The target is a DUF943 family protein from Enterobacterales, and the sequence used here may be just one domain of it. The binding site is a stretch of beta strands and the loops beside them, where aromatic side chains mix with polar and charged ones. Facing it is an 83-residue minibinder that makes contact mainly through its first two helices.

Target sequence: MKTNLKATLIVLSLFFLTSASYVSWLDSTPVKIIAVHQEENFSEVLVRYFPITDTGKIKWWAKNKELLKNKYTIPSPGSNGNFYINFWDFGEGYKEQGKYDRRCFADMMPLKNCIDKNAVFSVENGRDGSILFTVYDGTYHMESGGEVKKLKTNQINLF

Starting binder: DELEIIYAAIKRKLMQENSKEALKIMRILSKFFHESEPTKDSVEKLIELVDEAINSATSPDDEEKKEKFQQIKEELEKMKEEL

A model of the two together, with the target as the first chain:
């Protein structure tokens, strides 16, 4: 019994350590920006290898916001400074709309101008100079000084 | 800020749905929230648009879409109560 318990605890510990290392590795994979589809002050950014953790997503934004501005003209603020940036996992790439409720881009030639709806991240201005980050199961609020807090939510849903 | 929390919940659901109707509603909601705060009348108009989306979802393939819009409607009712 003692030996089996020790072996069990060692195996569980190695499993957790290995899993944590794998998640950290995935989050450090360089993000690839495939395309940007711009409509007024809404930017739709298609990506591969986007970070899987909330922290990884927000850190990526902070590190890369100047690149997005300089290379892709993102954000593209409207007349009052408002902007909306949505990040989509590119997945299997461009497809036809077909029967499915897909995200299609009017700036492309039909019929293969759509993607499967896998939204992974969103950035928009909040009120009072803040930034709102939207992730799968929550929203984060970044103050103008850079402090980030998760907004309280009454539900935890898998969507 | 309870209004911001409700806005964020609605936006998450609209972003996941991302249909033609959801995009229309998201743009209107975002405009009211950021450019002029929502009023009860503004939220009622959004609820009407959601009801139109629900009523036009008649296909068996639209069942998940209909459920999502019903959840969005519930959140819009919460927003109206906060105003």
């Amino acid at each position: 019994m003692k030996t089996n318990l020790k072996a069990t605890l060692i195996v569980l510990s190695l499993f957790f350590l290995t899993s944590a290392s794998y998640v950290s590795w995935l989050d450090s994979t360089p993000v690839k920006i495939i395309a940007v589809h711009q409509e007024e002050n809404f930017s739709e950014v298609l990506v591969r290898y986007f970070p899987i953790t909330d922290t990884g997503k927000i850190k990526w934004w902070a590190k890369n916001k100047e690149l997005l501005k300089n290379k892709y003209t993102i954000p593209s603020p409207g007349s009052n400074g408002n902007f909306y940036i949505n990040f989509w996992d590119f997945g299997e790439g461009y497809k036809e709309q077909g029967k499915y409720d897909r995200r299609c881009f009017a700036d492309m030639m039909p019929l293969k101008n759509c993607i499967d709806k896998n939204a992974v991240f969103s950035v928009e201005n909040g009120r009072d100079g803040s930034i709102l980050f939207t992730v799968y199961d929550g929203t984060y609020h970044m103050e103008s000084g850079g402090e980030v807090k998760k907004l309280k939510t009454n539900q935890i849903n898998l969507f | 800020d309870e209004l911001e929390i409700i806005y964020a919940a609605i936006k998450r659901k609209l972003m996941q749905e991302n249909s033609k109707e959801a995009l229309k509603i998201m743009r209107i909601l975002s405009k009211f929230f950021h450019e002029s705060e929502p009023t009860k009348d503004s939220v009622e108009k959004l609820i009407e648009l959601v009801d139109e989306a629900i009523n036009s979802a008649t296909s068996p393939d639209d069942e998940e879409k209909k459920e999502k819009f019903q959840q969005i409607k519930e959140e819009l009712e919460k927003m109206k109560e906060e105003l």

Every structure and binding change described here is computed, and none is measured in the lab. Each variant makes one change to the binder and is compared with the running best, which begins as the starting design.

## Glutamate to leucine at 37

Q: What does E37L do in a loop of the binder?

A: It is predicted to destabilize the complex. Binder E37 only grazes target R127, and leucine finds no lasting contact at all. Binder E4 picks up some packing against target L132, but the variant still falls behind. Even a loosely held negative charge may be useful near an arginine, and leucine gives that up with nothing to bury itself against. The starting design remains the running best.

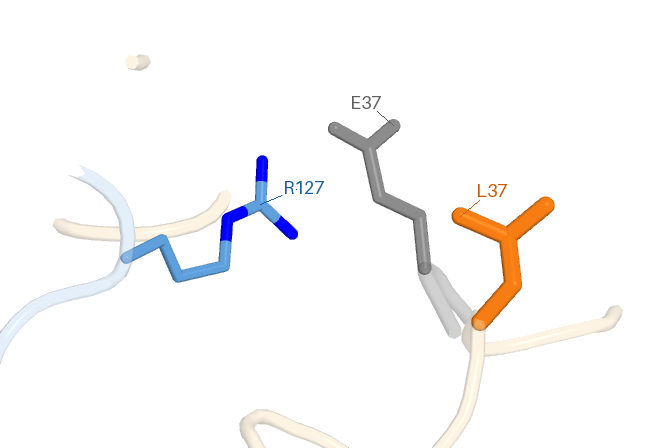
E37L beside target R127, with the old side chain in gray, the new one in orange and target residues in blue, as in all the close-ups. In every panel, a dashed line is a polar contact in that particular model; only those that persist from model to model count as bonds in the text.

## Serine to alanine at 19

Q: How does the binder respond to S19A, another loop change?

A: The modelled interaction gets much weaker, and the variant has no reliable placement on the target. Binder S19 only brushes target D101 and K117, so its contacts do not explain an effect this large. One possibility is that the serine hydroxyl helps shape the loop between the two helices. Serine stays.

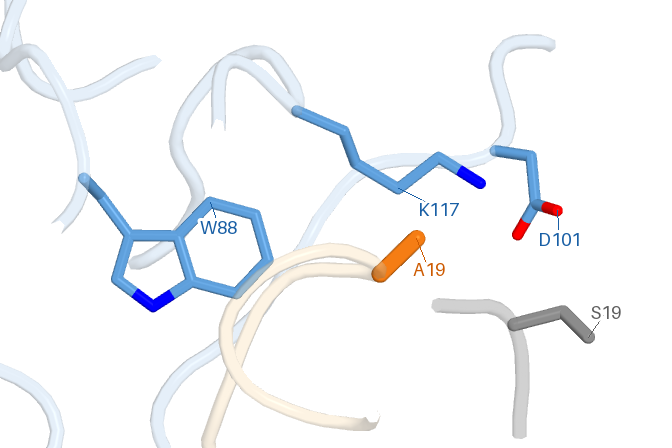
S19A laid onto the earlier design's pose, with target W88, D101 and K117.

## Serine to valine at 30

Q: What happens with S30V in the binder's second helix?

A: This change is predicted to destabilize the complex severely. Binder S30 rests against target Y84, whereas the valine variant cannot be docked with confidence. A hydrophobic group might seem a natural partner for a tyrosine ring, but valine branches close to the backbone, needs more room and suits helices only moderately. It may simply not fit, and the change is dropped.

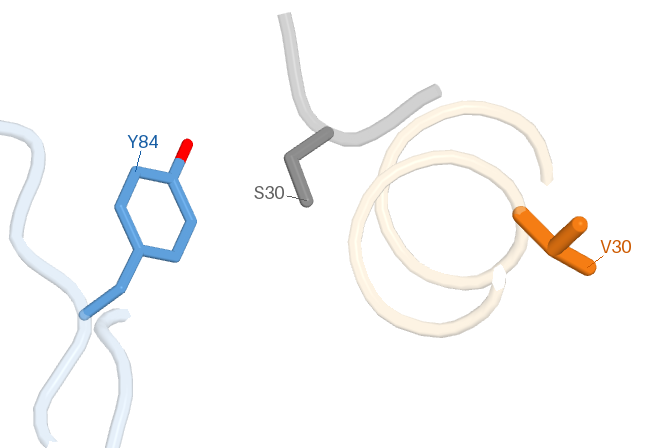
S30V laid onto the earlier design's pose, next to target Y84.

## Serine to aspartate at 30

Q: And what about S30D at the same position?

A: The modelled interaction gets weaker. Aspartate still lies against target Y84 and adds a hydrogen bond to it from the binder's backbone. However, it also brings a negative charge close to target E124, and binder E4 loses its packing with target L151. Repulsion between the two acids plausibly outweighs the new bond. The starting design is still the running best.

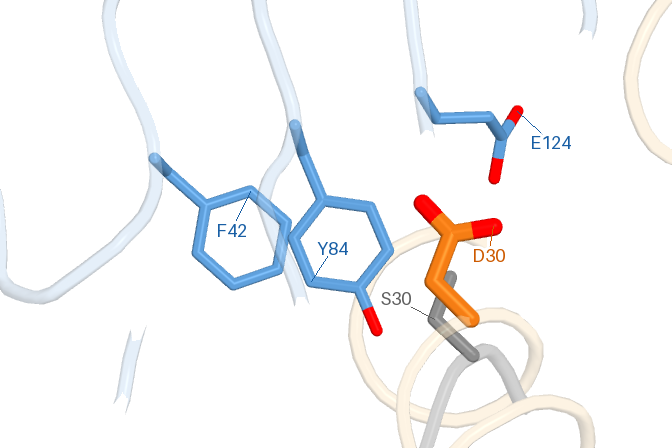
S30D with target F42, Y84 and E124.

## Glutamate to lysine at 4

Q: What comes of E4K, a charge reversal in the binder's first helix?

A: It is predicted to stabilize the complex. Binder E4 packs against target L151. Lysine keeps that contact and also reaches target H141, both lying against it and hydrogen bonding to it. A long, flexible chain ending in a hydrogen bond donor seems well matched to a leucine and a histidine.

The second helix adjusts too. Binder K31 now meets target F42, and binder H34 bonds to target E124 and, through its own backbone, to target R127. In exchange, H34 gives up its packing with target N82 and its bond to the backbone of target N125, while binder F33 comes away from R127. The benefit may therefore be partly indirect. E4K joins the running best.

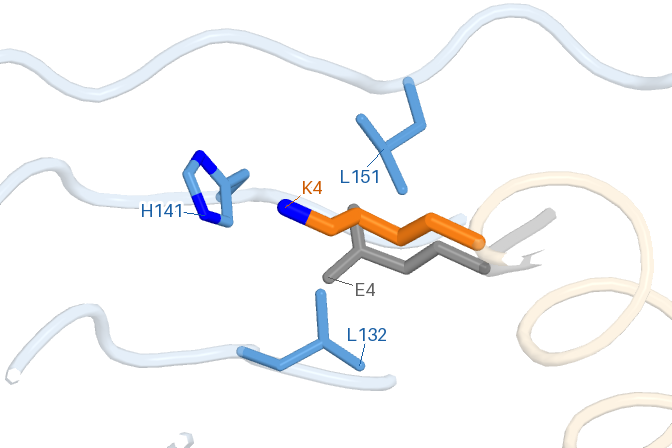
E4K with target L132, H141 and L151.

## Histidine to aspartate at 34

Q: How does H34D fare in the second helix?

A: The modelled interaction becomes far weaker, leaving no trustworthy bound arrangement. In the running best, binder H34 sits against target Y84 and E124, hydrogen bonds to E124 and makes a backbone bond to target R127. Aspartate removes the ring and puts an acid where the partner is another acid, which probably turns attraction into repulsion. Histidine is kept.

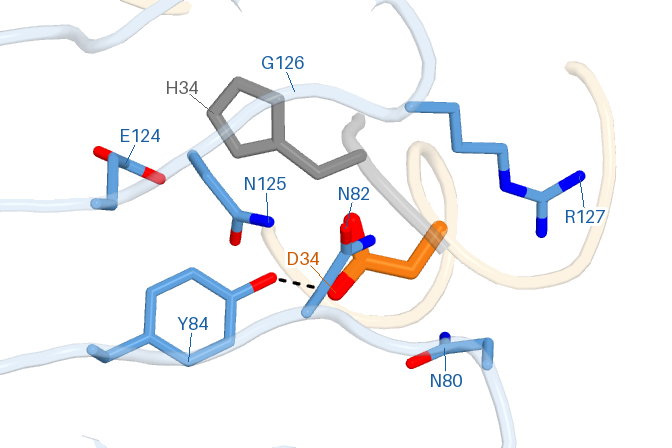
H34D among target N80, N82, Y84, E124, N125, G126 and R127.

## Glutamate to tyrosine at 35

Q: What is the effect of E35Y, one residue along?

A: A large destabilization of the complex is predicted, and the binder's position becomes uncertain. Binder E35 hydrogen bonds to target N41 and Y84 while packing against N82 and Y84. Its carboxylate can accept bonds from several directions, which a single hydroxyl on a rigid ring is unlikely to reproduce. The change is not carried forward.

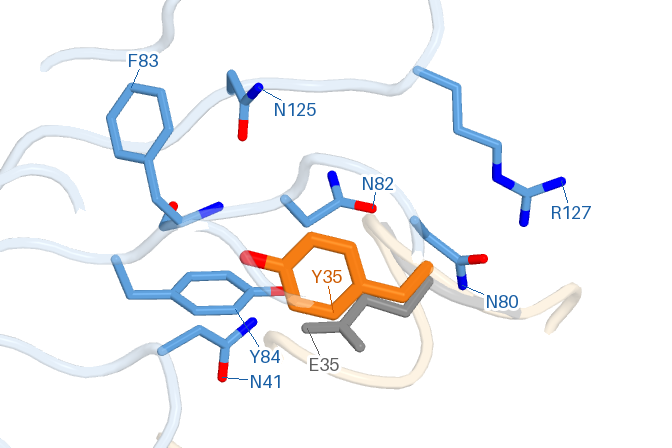
E35Y laid onto the earlier design's pose, with target N41, N80, N82, F83, Y84, N125 and R127.

## Methionine to serine at 15

Q: Back in the first helix, what does M15S do?

A: The modelled interaction weakens sharply, and no dependable docked structure emerges. Binder M15 lies across target S122 and T134 on the strands. Both are polar but small, and methionine can mould itself over them. Serine is probably too short to cover that surface, so M15 stays.

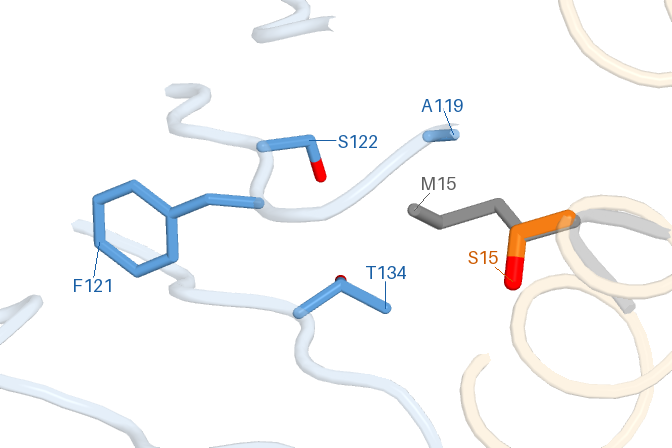
M15S laid onto the earlier design's pose, with target A119, F121, S122 and T134.

## Phenylalanine to tyrosine at 33

Q: What follows from F33Y, which adds a hydroxyl to a ring in the second helix?

A: The modelled interaction gets stronger. Binder F33 has no consistent target contact in the running best, while Y33 hydrogen bonds to target R127 through the binder's backbone. Next door, binder H34 regains its bond to the backbone of target N125. Neither bond uses the new hydroxyl, so tyrosine may help indirectly, by settling this part of the helix against the target. The running best now carries E4K and F33Y.

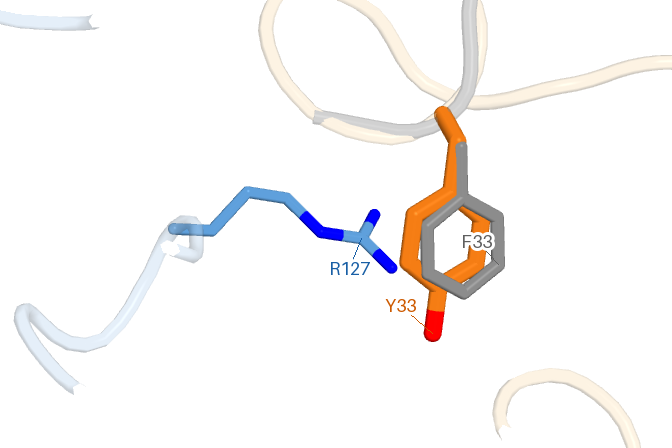
F33Y next to target R127.

## Lysine to tryptophan at 13

Q: How does K13W play out in the first helix?

A: It is predicted to destabilize the complex substantially. Binder K13 makes only glancing contact with target I156, and tryptophan packs against target L158 and F159 at the very end of the chain. Meanwhile, binder R12 loses a hydrogen bond to target T139, and binder H34 loses its bond to the backbone of target N125. Reaching for a possibly mobile tail may pull the binder out of register with the main site, so extra hydrophobic contact need not be a gain. Lysine is retained.

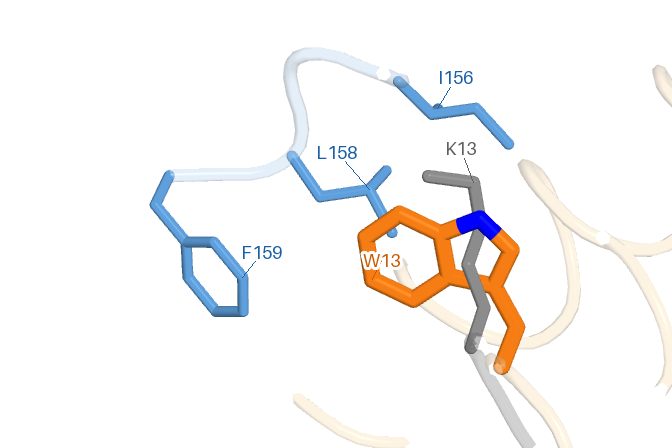
K13W with target I156, L158 and F159.

## Histidine to phenylalanine at 34

Q: What happens when H34F swaps one ring for another?

A: The complex is predicted to be far less stable, and the binder has no convincing placement. In the running best, binder H34 packs against target Y84 and G126 and hydrogen bonds to the backbone of target N125. Phenylalanine offers a flat ring but has no nitrogen to make that bond, which suggests that shape alone is not enough here. The running best is unchanged.

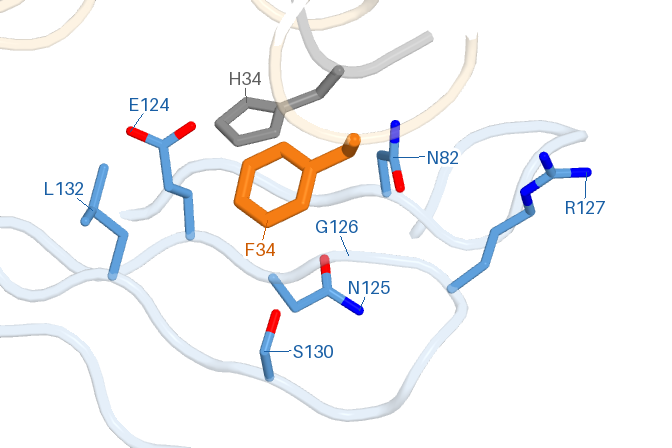
H34F with target N82, E124, N125, G126, R127, S130 and L132.

## Serine to glycine at 30

Q: What does removing a side chain with S30G do?

A: The modelled interaction gets much weaker, with no bound position that can be trusted. Binder S30 now both packs against target Y84 and bonds to it through the backbone. Glycine takes away the side chain's share of that contact and tends to loosen helices. Together with valine and aspartate, this points to a snug spot that wants a small, uncharged side chain. Serine stays.

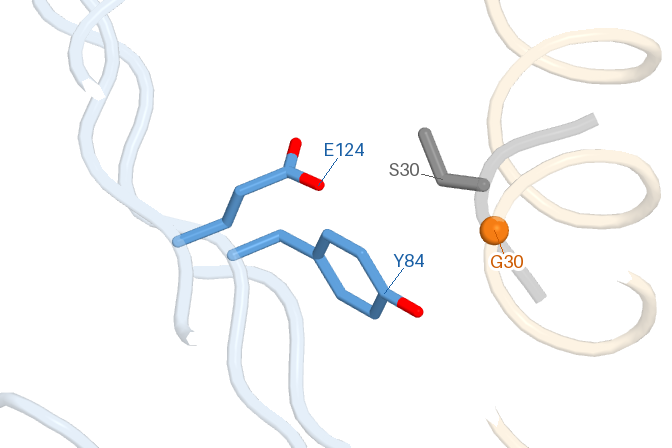
S30G with target Y84 and E124.

## Glutamate to serine at 35

Q: How does the shorter side chain of E35S fare?

A: It is predicted to destabilize the complex by a wide margin. The hydrogen bonds from binder E35 to target N41 and Y84 disappear, as does its packing with N82 and Y84, and serine just skims target R127. Binder Y33 gains packing with R127, and binder H34 with target N82 and N125, but these do not compensate. Since tyrosine also fares poorly, the position seems to need glutamate's combination of reach and hydrogen bonding. E35 is kept.

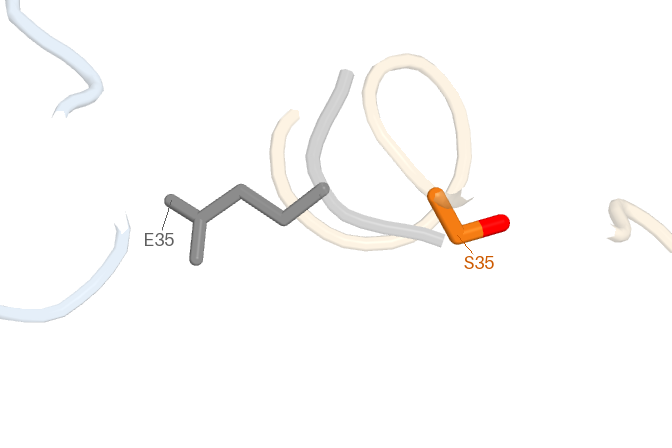
E35S with the old binder laid onto the new pose, and no target residue near enough to be drawn.

## Glutamine to arginine at 16

Q: What does Q16R bring to the first helix?

A: It is predicted to stabilize the complex. Binder Q16 packs against target Y136 and hydrogen bonds to its backbone, and arginine does the same, so the contacts alone do not explain the gain. Arginine's positive charge may suit the tyrosine ring and the neighbouring target D137, although no salt bridge is seen. Q16R joins E4K and F33Y in the running best.

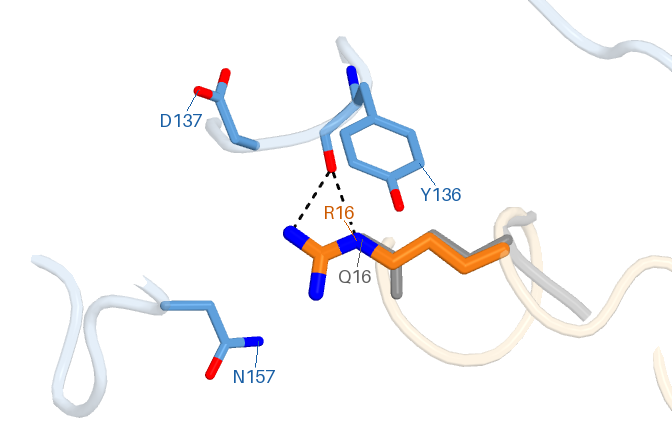
Q16R with target Y136, D137 and N157.

## Histidine to lysine at 34

Q: What is the result of placing a positive charge in the second helix with H34K?

A: The modelled interaction is far weaker, and the variant cannot be placed with any assurance. Binder H34 here packs against target Y84 and hydrogen bonds to both target E124 and the backbone of target N125. Lysine could in principle pair with E124, but it lacks a flat ring with two nitrogens at fixed spacing. That geometry, also missing from aspartate and phenylalanine, is probably what this spot needs. Histidine stays.

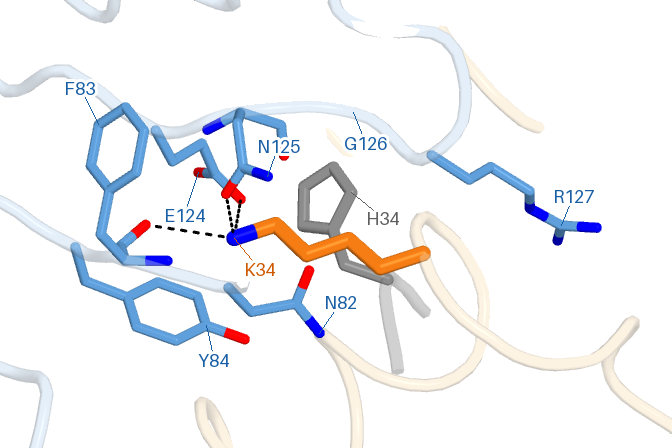
H34K among target N82, F83, Y84, E124, N125, G126 and R127.

## What this target wants

The best design overall carries E4K, Q16R and F33Y. Its modelled interaction is much stronger than that of the starting design, and its interface is predicted with confidence.

Final binder: DELKIIYAAIKRKLMRENSKEALKIMRILSKFYHESEPTKDSVEKLIELVDEAINSATSPDDEEKKEKFQQIKEELEKMKEEL

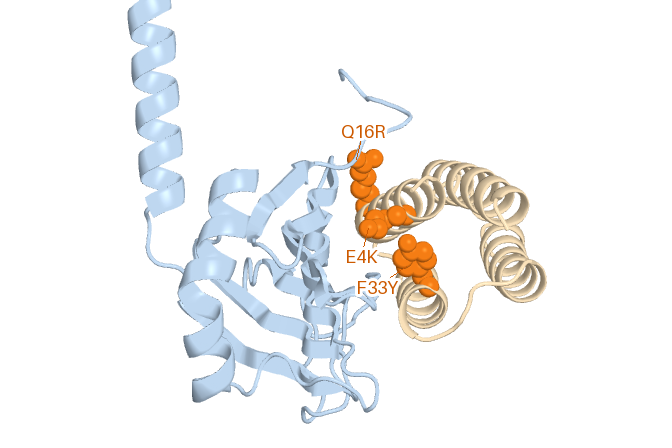
The whole final complex, with the target in pale blue, the binder in pale orange and the side chains that differ from the start as orange spheres.

Along the binder's first helix, the predictions favor long side chains: lysine at 4 against target H141 and L151, methionine at 15 over target S122 and T134, and arginine at 16 against target Y136. Binder Y7 and K11 both engage target E124, and binder R12 bonds to target T139, though no variant tests these three.

On the second helix, they favor a closely fitted polar cluster around target Y84: a small serine at 30, a histidine at 34 that reaches target E124 and the N125 backbone, and a glutamate at 35 that bonds to target N41 and Y84. Tyrosine is preferred to phenylalanine at 33. In the loops, they favor keeping binder S19 and E37, the latter forming a salt bridge with target R127 in the final model. Binder R27 and K31, also untested, pair with the target's acidic E39, E40 and E44.

The predictions argue against new acids near target E124, hydrophobic replacements for these polar residues, trimming the side chains at binder positions 15, 30 or 35, and a bulky ring at binder position 13 that reaches for the target's tail.